The starting design is an antibody Fv that sits against a winged helix-turn-helix domain-containing protein from Pseudonocardiaceae. All structures and outcomes here are computed predictions, and none has been tested experimentally.

Target: MTHTVRVHDRPVPLTRKEFELLTLLACHPGDVVGRRQILRQVWDDDDLTRSRTIDTHVNSLRRKLGSSDWVVTVRGVGFRLAEI

Starting design: VH: QVQLLESGGKLVKPGGSLRLSCAASGFTFSRFIMIWIRQAPGKGLEWISYISTGGFRKIYADSLMGRFTISRDNAKNSLYLQMNSLRTEDTAVYYCARRPSLLFKINDDPSDRGHWGQGTLVTVSS VL: DIVMTQSPLSLPVTPGEPASISCRSSQSLQFGDGYNLLEWYLQKPGQSPQLLIYLASYRASGVPDRFSGSGSGTDFTLKISRVEAEDAGVYYCMQALSSRRTFGGGTKVEIK

A model of the two together, with the target as the first chain:
């Protein structure tokens, strides 16, 4: 089943995990969400050696949202949404 | 209904200090970026400061020259502005405002409408 | 800081007529795939400012469709197709590209 988020009233269909990741980032506007928190809350996982899964999903989000600018990587920490 | 109520504005002598408060109600305060904006009498709007939802990112206008500190207490639904070394050019109405999410609308409709308080007047005069 | 320049400073308008306000930035406000981080606010007499337009061209909730925004890069325009008495006030543009937001100087729209 496809989950839909709207970007300026344009629907963007996402997978379940992409939707959960984006929703988590959107609950913390302006702040970085750490990799451990992302793994726990989106993948129910506590193993940081598996954090490459996050990067794969972030890359997919960037493509589907139409720009890499939407999700900001904070090296060594995690990710946040662009501050708009 | 969303409410933002500023308080603490008063007459202060140059060099003095003042703490402004902004009480929030009618929304989940901890989910919103908050900002301070001021307007000198008869003048335009000036953005002053920004604080992220958790308070970990704080950004200030260069014109403040490090004299002001923004903070928030999410348990008390309150935003603060500590103003030190006040100058006559700091005389203004000070507004607190919540920053809406303008890029994403996910299930719950986070309003794209900004909401501003009514303002509190700070007068810096001898 | 990004400098925002508005014109005209004052704009007297007859009710029912169109109005046009210009805003220019000292740097491009483009973000991502062609979004422009420019907002328009209206401050009616005795009131706090309210958001009209975001991302240069999108109307905020509850804003009548007589308001439209356009432009890209450094040059932006707010248009009111048929001005009404309730549209009187001071209009401000603001850039949201830099973390240190800046406002234009304002355009006072007066109904004659």
């Amino acid at each position: 089943m496809t989950h839909t988020v709207r970007v300026h009233d344009r629907p963007v269909p996402l997978t379940r995990k992409e939707f959960e990741l984006l929703t988590l980032l959107a609950c913390h506007p302006g702040d970085v969400v750490g990799r451990r928190q992302i793994l726990r809350q989106v993948w129910d996982d506590d193993d940081l050696t598996r954090s490459r899964t996050i990067d794969t999903h972030v890359n997919s989000l960037r493509r589907k949202l139409g720009s890499s600018d939407w999700v900001v990587t904070v090296r060594g920490v995690g990710f946040r949404l662009a501050e708009i | 209904q969303v409410q933002l109520l500023e308080s603490g504005g008063k007459l202060v002598k140059p060099g003095g200090s003042l703490r402004l408060s902004c009480a929030a109600s009618g929304f989940t305060f901890s989910r919103f970026i908050m900002i301070w904006i001021r307007q000198a009498p008869g003048k335009g709007l000036e953005w002053i400061s920004y604080i992220s939802t958790g308070g970990f990112r704080k950004i200030y206008a260069d014109s403040l020259m490090g004299r002001f500190t923004i903070s928030r207490d999410n348990a008390k639904n309150s935003l603060y502005l500590q103003m030190n070394s006040l100058r006559t050019e700091d005389t203004a109405v000070y507004y607190c405002a919540r920053r809406p999410s303008l890029l994403f609308k996910i299930n719950d409709d986070p309003s794209d409408r900004g909401h501003w308080g009514q303002g509190t007047l700070v007068t810096v005069s001898s | 800081d990004i400098v925002m320049t508005q014109s005209p400073l004052s704009l007297p308008v007859t009710p029912g007529e169109p109005a046009s306000i210009s805003c220019r930035s000292s740097q491009s406000l483009q973000f991502g795939d062609g979004y422009n981080l420019l907002e328009w606010y209206l401050q009616k007499p005795g009131q706090s400012p309210q958001l009209l337009i975001y991302l240069a061209s999108y109307r905020a909730s509850g804003v009548p469709d007589r308001f439209s925004g356009s432009g890209s890069g450094t040059d932006f325009t707010l248009k009111i197709s048929r001005v009404e008495a309730e549209d009187a006030g001071v209009y401000y543009c603001m850039q949201a590209l830099s973390s240190r937001r800046t406002f234009g100087g304002g355009t006072k729209v007066e109904i004659k």

Binder residues carry H: for the heavy chain or L: for the light chain and are numbered sequentially along each, not by an antibody scheme. Target residues have no prefix.

In CDR-H2, H:S52, H:T53 and H:G54 hydrogen-bond to the target loop running from P29 to D31, while H:R57 forms a salt bridge with E83. CDR-H3 pairs its backbone with the strand at R6 and sets H:L103, H:F104 and H:I106 against hydrophobic residues including F19, L22 and W70. The light chain covers H8, D69, A82 and I84. Each trial is compared with the parent, the best design up to that point.

Trial 1, H:I33→G + H:K105→R, is predicted to be deleterious. In the parent, H:I33 rests on P29 and H:K105 makes a backbone hydrogen bond with R6. The variant cannot be placed reliably, so its contacts are unknown. Removing the side chain over P29 is a plausible cause, but neither substitution is tested alone.

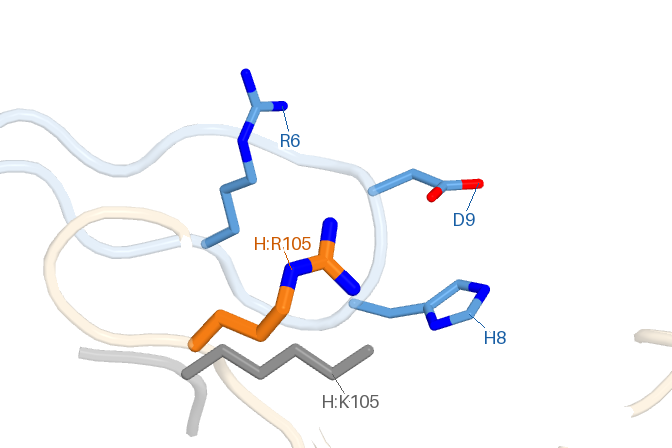
H:K105→R near R6, H8 and D9, with the old side chain in gray, the new one in orange and target residues in blue. These views use one predicted model apiece and draw its polar contacts as dashes; some don't hold up in repeat predictions, and the text doesn't count them.

In trial 2, L:F31→M is predicted to be neutral, and the parent stays. The phenylalanine lies against D69, A82 and I84, whereas methionine meets D69 and W70. Nearby, L:Y35 leaves H8 and L:Y54 hydrogen-bonds to it. Another sizeable hydrophobic side chain seems able to serve here.

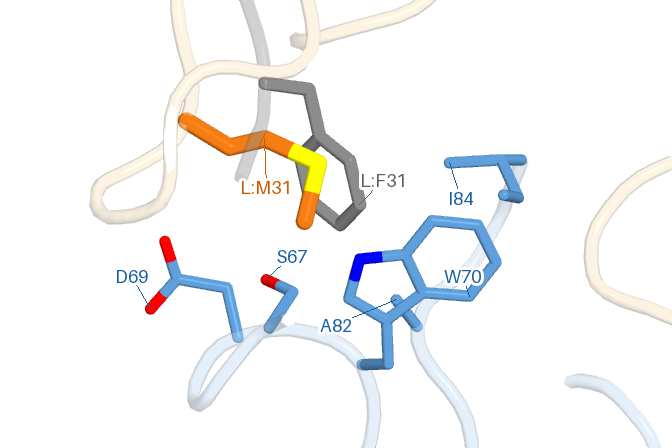
L:F31→M with S67, D69, W70, A82 and I84.

With H:T53→L in trial 3, predicted binding is much weaker. Threonine sits against P29 and hydrogen-bonds to its backbone and to D31. No dependable pose emerges for the variant, but leucine has no hydroxyl for those side-chain bonds and may be too large for the site.

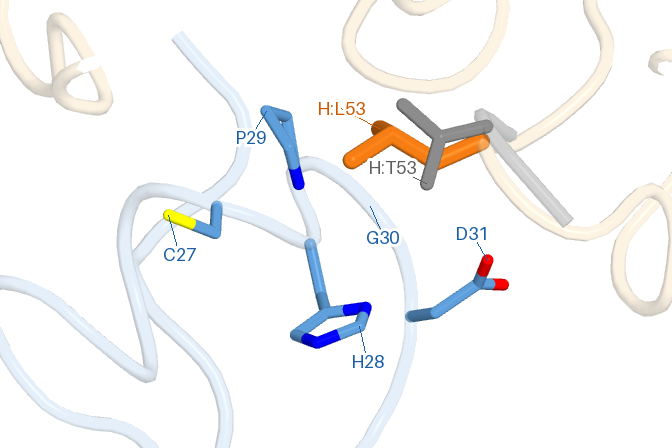
H:T53→L, with the variant overlaid on the parent's pose, beside target residues C27 to D31.

Trial 4 makes H:F104→L + H:K105→R and is predicted to boost binding greatly. The phenylalanine contacts V5, L22, W70 and L81, of which leucine keeps only W70, and arginine preserves the backbone bond to R6. New hydrogen bonds run from H:R99 to the E83 backbone and from H:N107 to the T2 backbone. A smaller side chain may let the loop settle better, though the gain belongs to the pair. Both substitutions enter the new parent, which also makes H:I33→G the likelier culprit in trial 1.

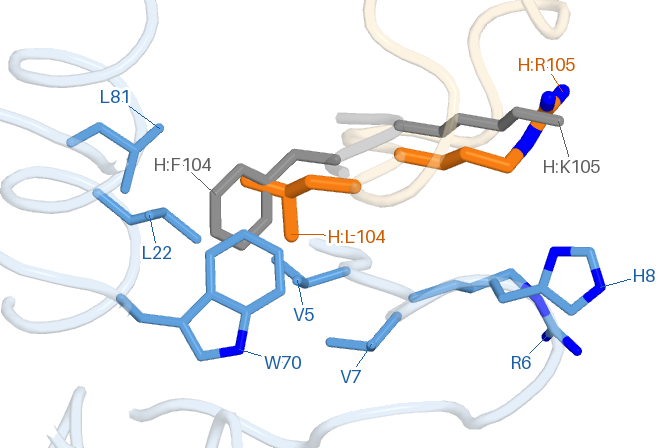
H:F104→L + H:K105→R among V5, R6, V7, H8, L22, W70 and L81.

Trial 5, H:L103→F + L:Y35→N, is predicted to diminish binding. Phenylalanine retains the leucine's contacts with V7, W70 and I84 and its backbone bond to H8, but no longer lies against H8. Asparagine gives up the tyrosine's hold on V7 and H8, and the hydrogen bonds gained in trial 4 disappear. Poorer coverage around V7 and H8 may account for the decline.

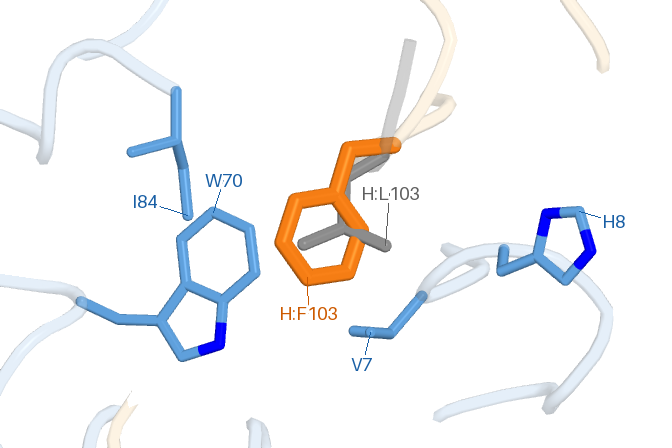
H:L103→F with V7, H8, W70 and I84.

L:G32→P, in trial 6, is predicted to be deleterious. Glycine only grazes G66 and S67, while proline settles against S67 and D69. Elsewhere H:R99 gains contact with E83, but H:I33 loses it and L:Y35 loses V7. Proline restricts the backbone, so the local gain may come at the expense of the wider fit.

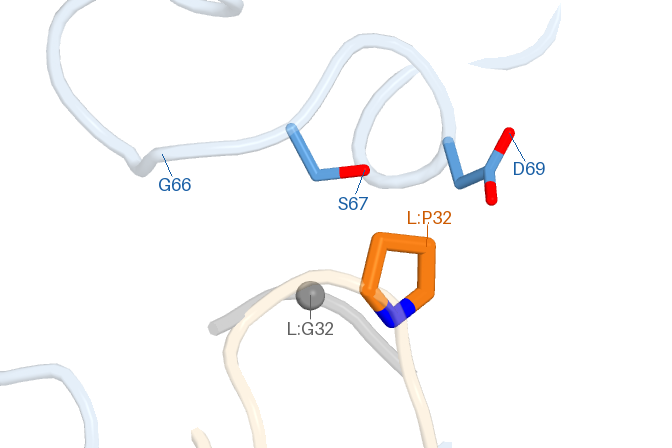
L:G32→P beside G66, S67 and D69.

Trial 7 introduces H:S101→R, and predicted binding is stronger. Serine hydrogen-bonds to the backbone of I84, whereas the longer arginine reaches the backbone of A26, near the end of a helix. I84 then takes a backbone hydrogen bond from H:L104. Carbonyls at a helix end often suit a positive side chain, and the loop appears to gain an anchor while still holding I84. This design becomes the parent.

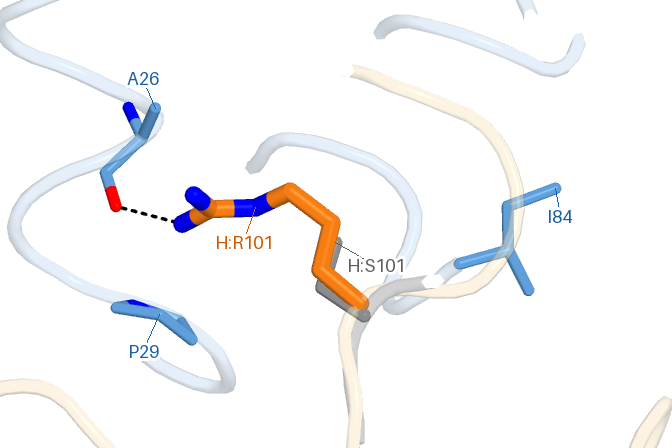
H:S101→R with A26, P29 and I84.

In trial 8, H:I106→E + L:D33→L is predicted to be strongly deleterious. Isoleucine covers F19 and L22, a hydrophobic surface ill suited to glutamate, which makes no lasting contact. Its neighbor H:N107 loses its hydrogen bonds to the backbone of target residues H3 and T4. In the light chain, leucine touches V7 and R10 and bonds to R10 through its backbone, but forfeits the aspartate's salt bridge with R10. Either change could be costly.

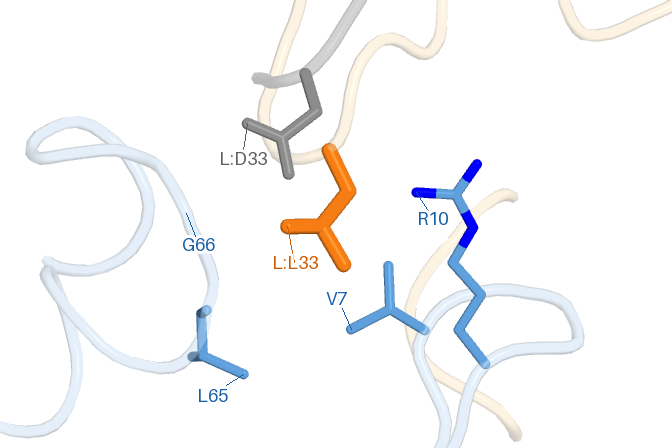
L:D33→L near V7, R10, L65 and G66.

Trial 9, L:F31→N, is predicted to diminish binding sharply. The ring spans D69, W70, A82 and I84 in the parent, while asparagine merely brushes D69. H:L104 and L:L37 also lose their links to I84, and L:Y35 leaves H8. Set beside the tolerated methionine, this suggests that the position needs hydrophobic bulk.

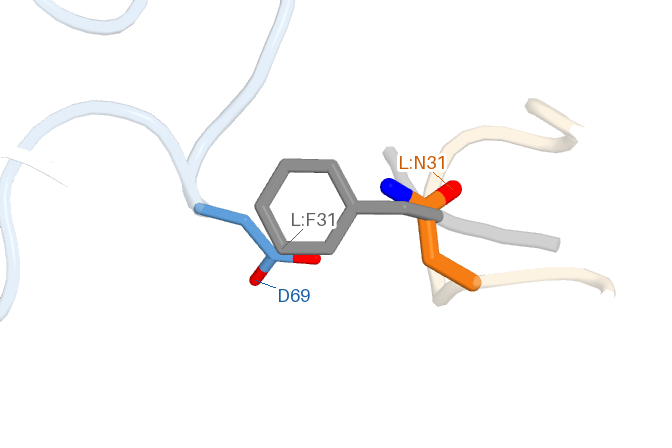
L:F31→N beside D69, with the parent overlaid on the variant's pose.

For H:R57→D + H:R101→L in trial 10, predicted binding is weaker. Aspartate removes a close approach of like charges at R80, but loses the salt bridge to E83 and only skims G30 and D31. Leucine exchanges the hydrogen bond to A26 for contact with E83 and I84. Taken together, the arginines' polar bonds seem worth more than their replacements.

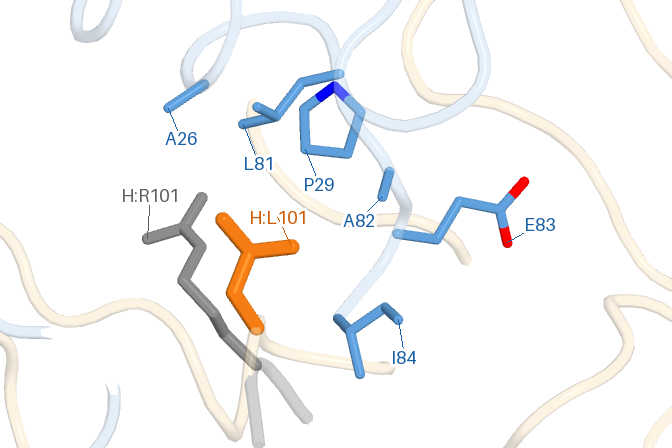
H:R101→L with A26, P29 and target residues L81 to I84.

Trial 11 combines H:S52→D + H:D108→M and is predicted to be highly deleterious. Serine hydrogen-bonds to D31, whereas aspartate puts a negative charge next to it. Methionine drops the salt bridge to R6 without finding another partner, and H:N107 loses its bond to the target's H3. Repulsion at D31 is a likely contributor, although the effects are not separated.

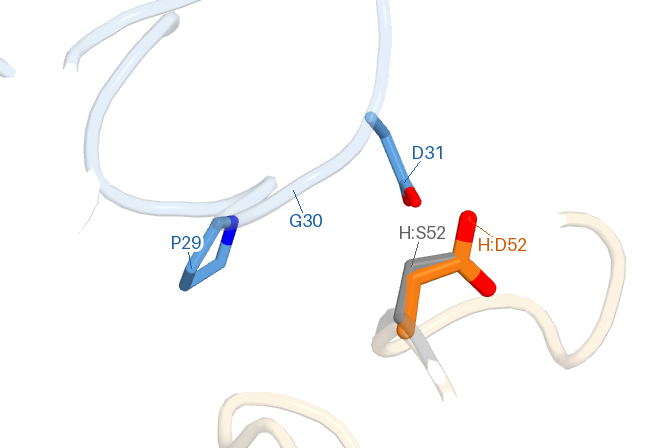
H:S52→D beside P29, G30 and D31.

H:T53→S + H:R99→V, in trial 12, is predicted to be beneficial. Serine reproduces the threonine's interactions with P29 and D31, so the methyl group looks dispensable. H:R99 by now has only glancing contact with E83 and I84, and valine has no steady contact, but L:R101 gains a salt bridge to E83. Removing one arginine may make room for the other. Both substitutions are carried forward.

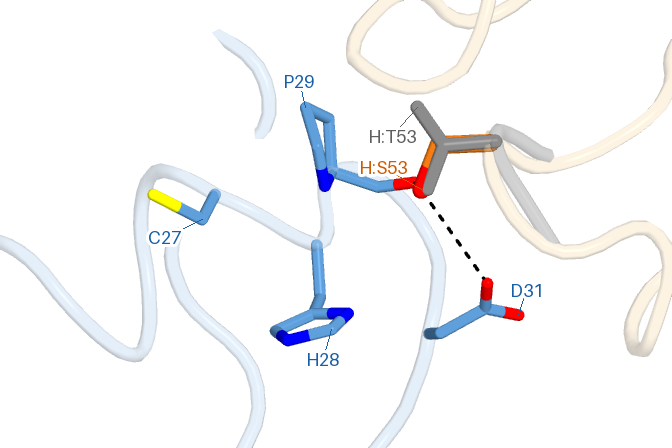
H:T53→S with C27, H28, P29 and D31.

In trial 13, H:S52→Q + L:F31→W is predicted to diminish binding. Tryptophan keeps the contacts with D69, W70 and A82 and adds I84. Glutamine still hydrogen-bonds to D31, but H:S53, H:G54 and H:F56 all lose their interactions with it. The longer side chain may push CDR-H2 away from D31, though a cost from tryptophan cannot be excluded.

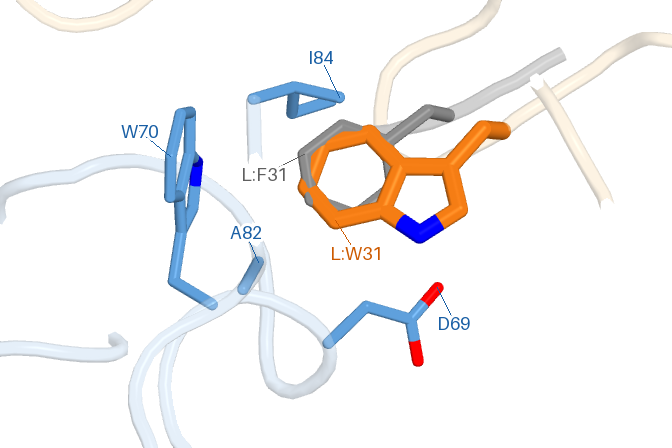
L:F31→W with D69, W70, A82 and I84.

Trial 14 makes L:L37→R + L:R101→P, and predicted binding is weaker. Arginine contacts I84 as leucine does, but proline cannot keep the salt bridge to E83. The L:D33 bridge to R10 also goes, as do the links from H:R101 and H:L104 to I84. The lost charge pairs offer a reasonable explanation.

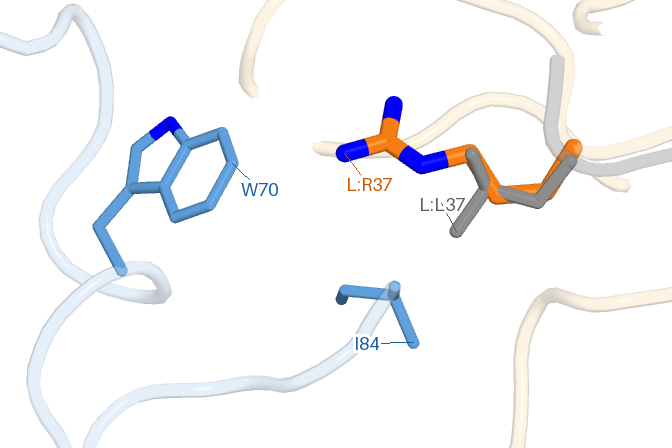
L:L37→R near W70 and I84.

With H:R31→D + H:S53→D in trial 15, predicted binding is far weaker. Position H:31 is at the edge of the interface with either residue. Aspartate at H:53 lies against H28 and P29 and keeps the backbone bond to P29, but loses the serine's side-chain hydrogen bonds and sits close to D31. As in trial 11, like charges probably repel.

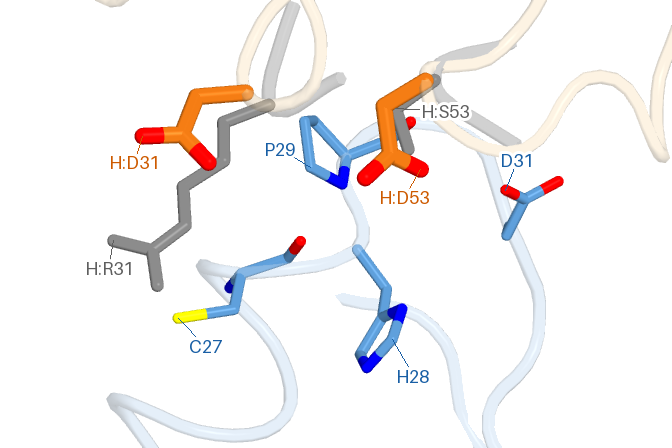
H:R31→D + H:S53→D with C27, H28, P29 and D31.

Trial 16, H:F56→Y + H:R105→L, is predicted to be neutral and is not kept. Tyrosine rests on D31 as phenylalanine does. Leucine maintains the backbone bond to R6 and also leans against that residue, which fits a position that works mainly through its backbone.

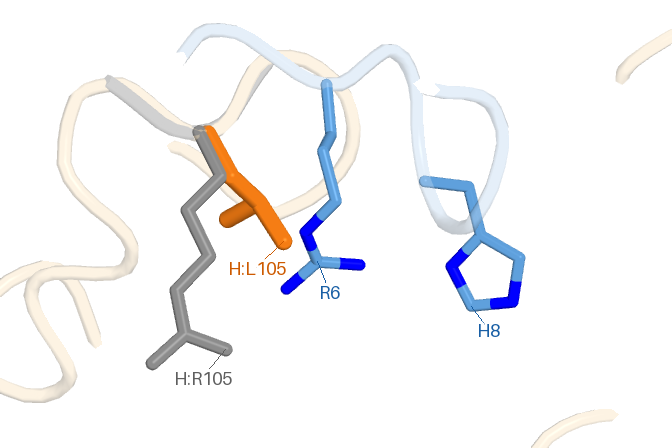
H:R105→L beside R6 and H8.

In trial 17, H:D108→G leaves predicted binding essentially unchanged, and the parent stays. The salt bridge to R6 is lost, glycine scarcely reaches T4, and H:L104 picks up L81. The bridge appears expendable, which points to H:S52→D as the main problem in trial 11.

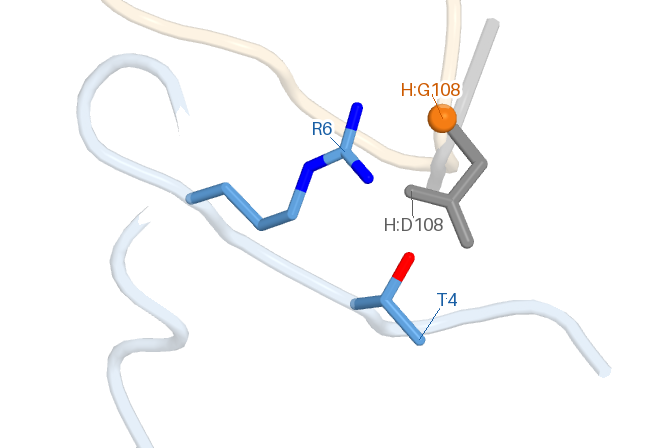
H:D108→G near T4 and R6.

Trial 18, H:S52→R + H:S53→D, is predicted to be severely deleterious. Both serines hydrogen-bond to D31, and neither replacement does. Arginine lies against P29, aspartate hardly meets it, and H:I33 loses P29, G30 and E83. Bulk and charge together seem to dislodge this side of the interface.

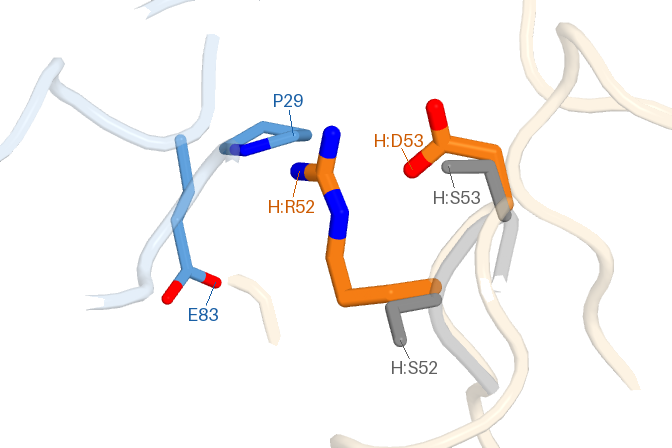
H:S52→R + H:S53→D with P29 and E83, with the parent overlaid on the variant's pose.

The best design is the one from trial 12, which carries H:T53→S + H:R99→V + H:S101→R + H:F104→L + H:K105→R. Its predicted binding is much stronger than that of the starting design, and its interface is modelled with confidence.

Final design: VH: QVQLLESGGKLVKPGGSLRLSCAASGFTFSRFIMIWIRQAPGKGLEWISYISSGGFRKIYADSLMGRFTISRDNAKNSLYLQMNSLRTEDTAVYYCARVPRLLLRINDDPSDRGHWGQGTLVTVSS VL: DIVMTQSPLSLPVTPGEPASISCRSSQSLQFGDGYNLLEWYLQKPGQSPQLLIYLASYRASGVPDRFSGSGSGTDFTLKISRVEAEDAGVYYCMQALSSRRTFGGGTKVEIK

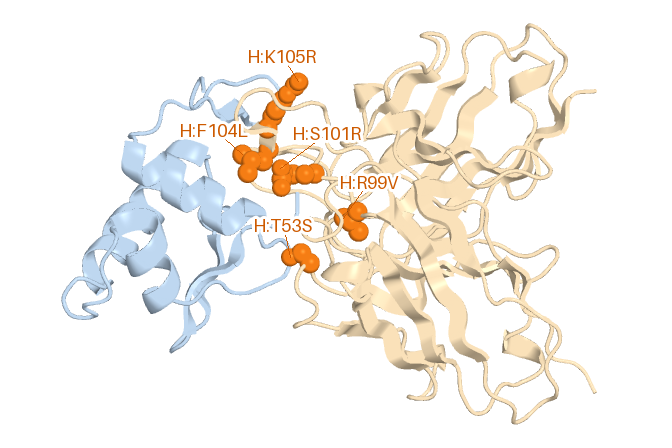
The final complex, with the target in pale blue, the binder in pale orange and the side chains that differ from the start as orange spheres.

Against the loop from P29 to D31, the predictions favor small hydroxyl side chains at H:52 and H:53, with H:I33 alongside. In CDR-H3 they favor backbone pairing with T4, R6 and H8, aliphatic side chains at H:103, H:104 and H:106 over W70, F19 and L22, and an arginine at H:101 reaching A26. In the light chain they favor a large hydrophobic residue at L:31 and retention of L:Y35 over V7 and H8. The preferred charge pairs join H:R57 and L:R101 to E83, and L:D33 to R10. Many of these preferences rest on paired substitutions, with the most direct evidence at H:53, H:101 and L:31.

Positions H:56, H:105 and H:108 tolerate the changes tried. The predictions disfavor acidic or bulky residues facing D31, charge against F19 and L22, a small polar residue at L:31, and proline at L:32.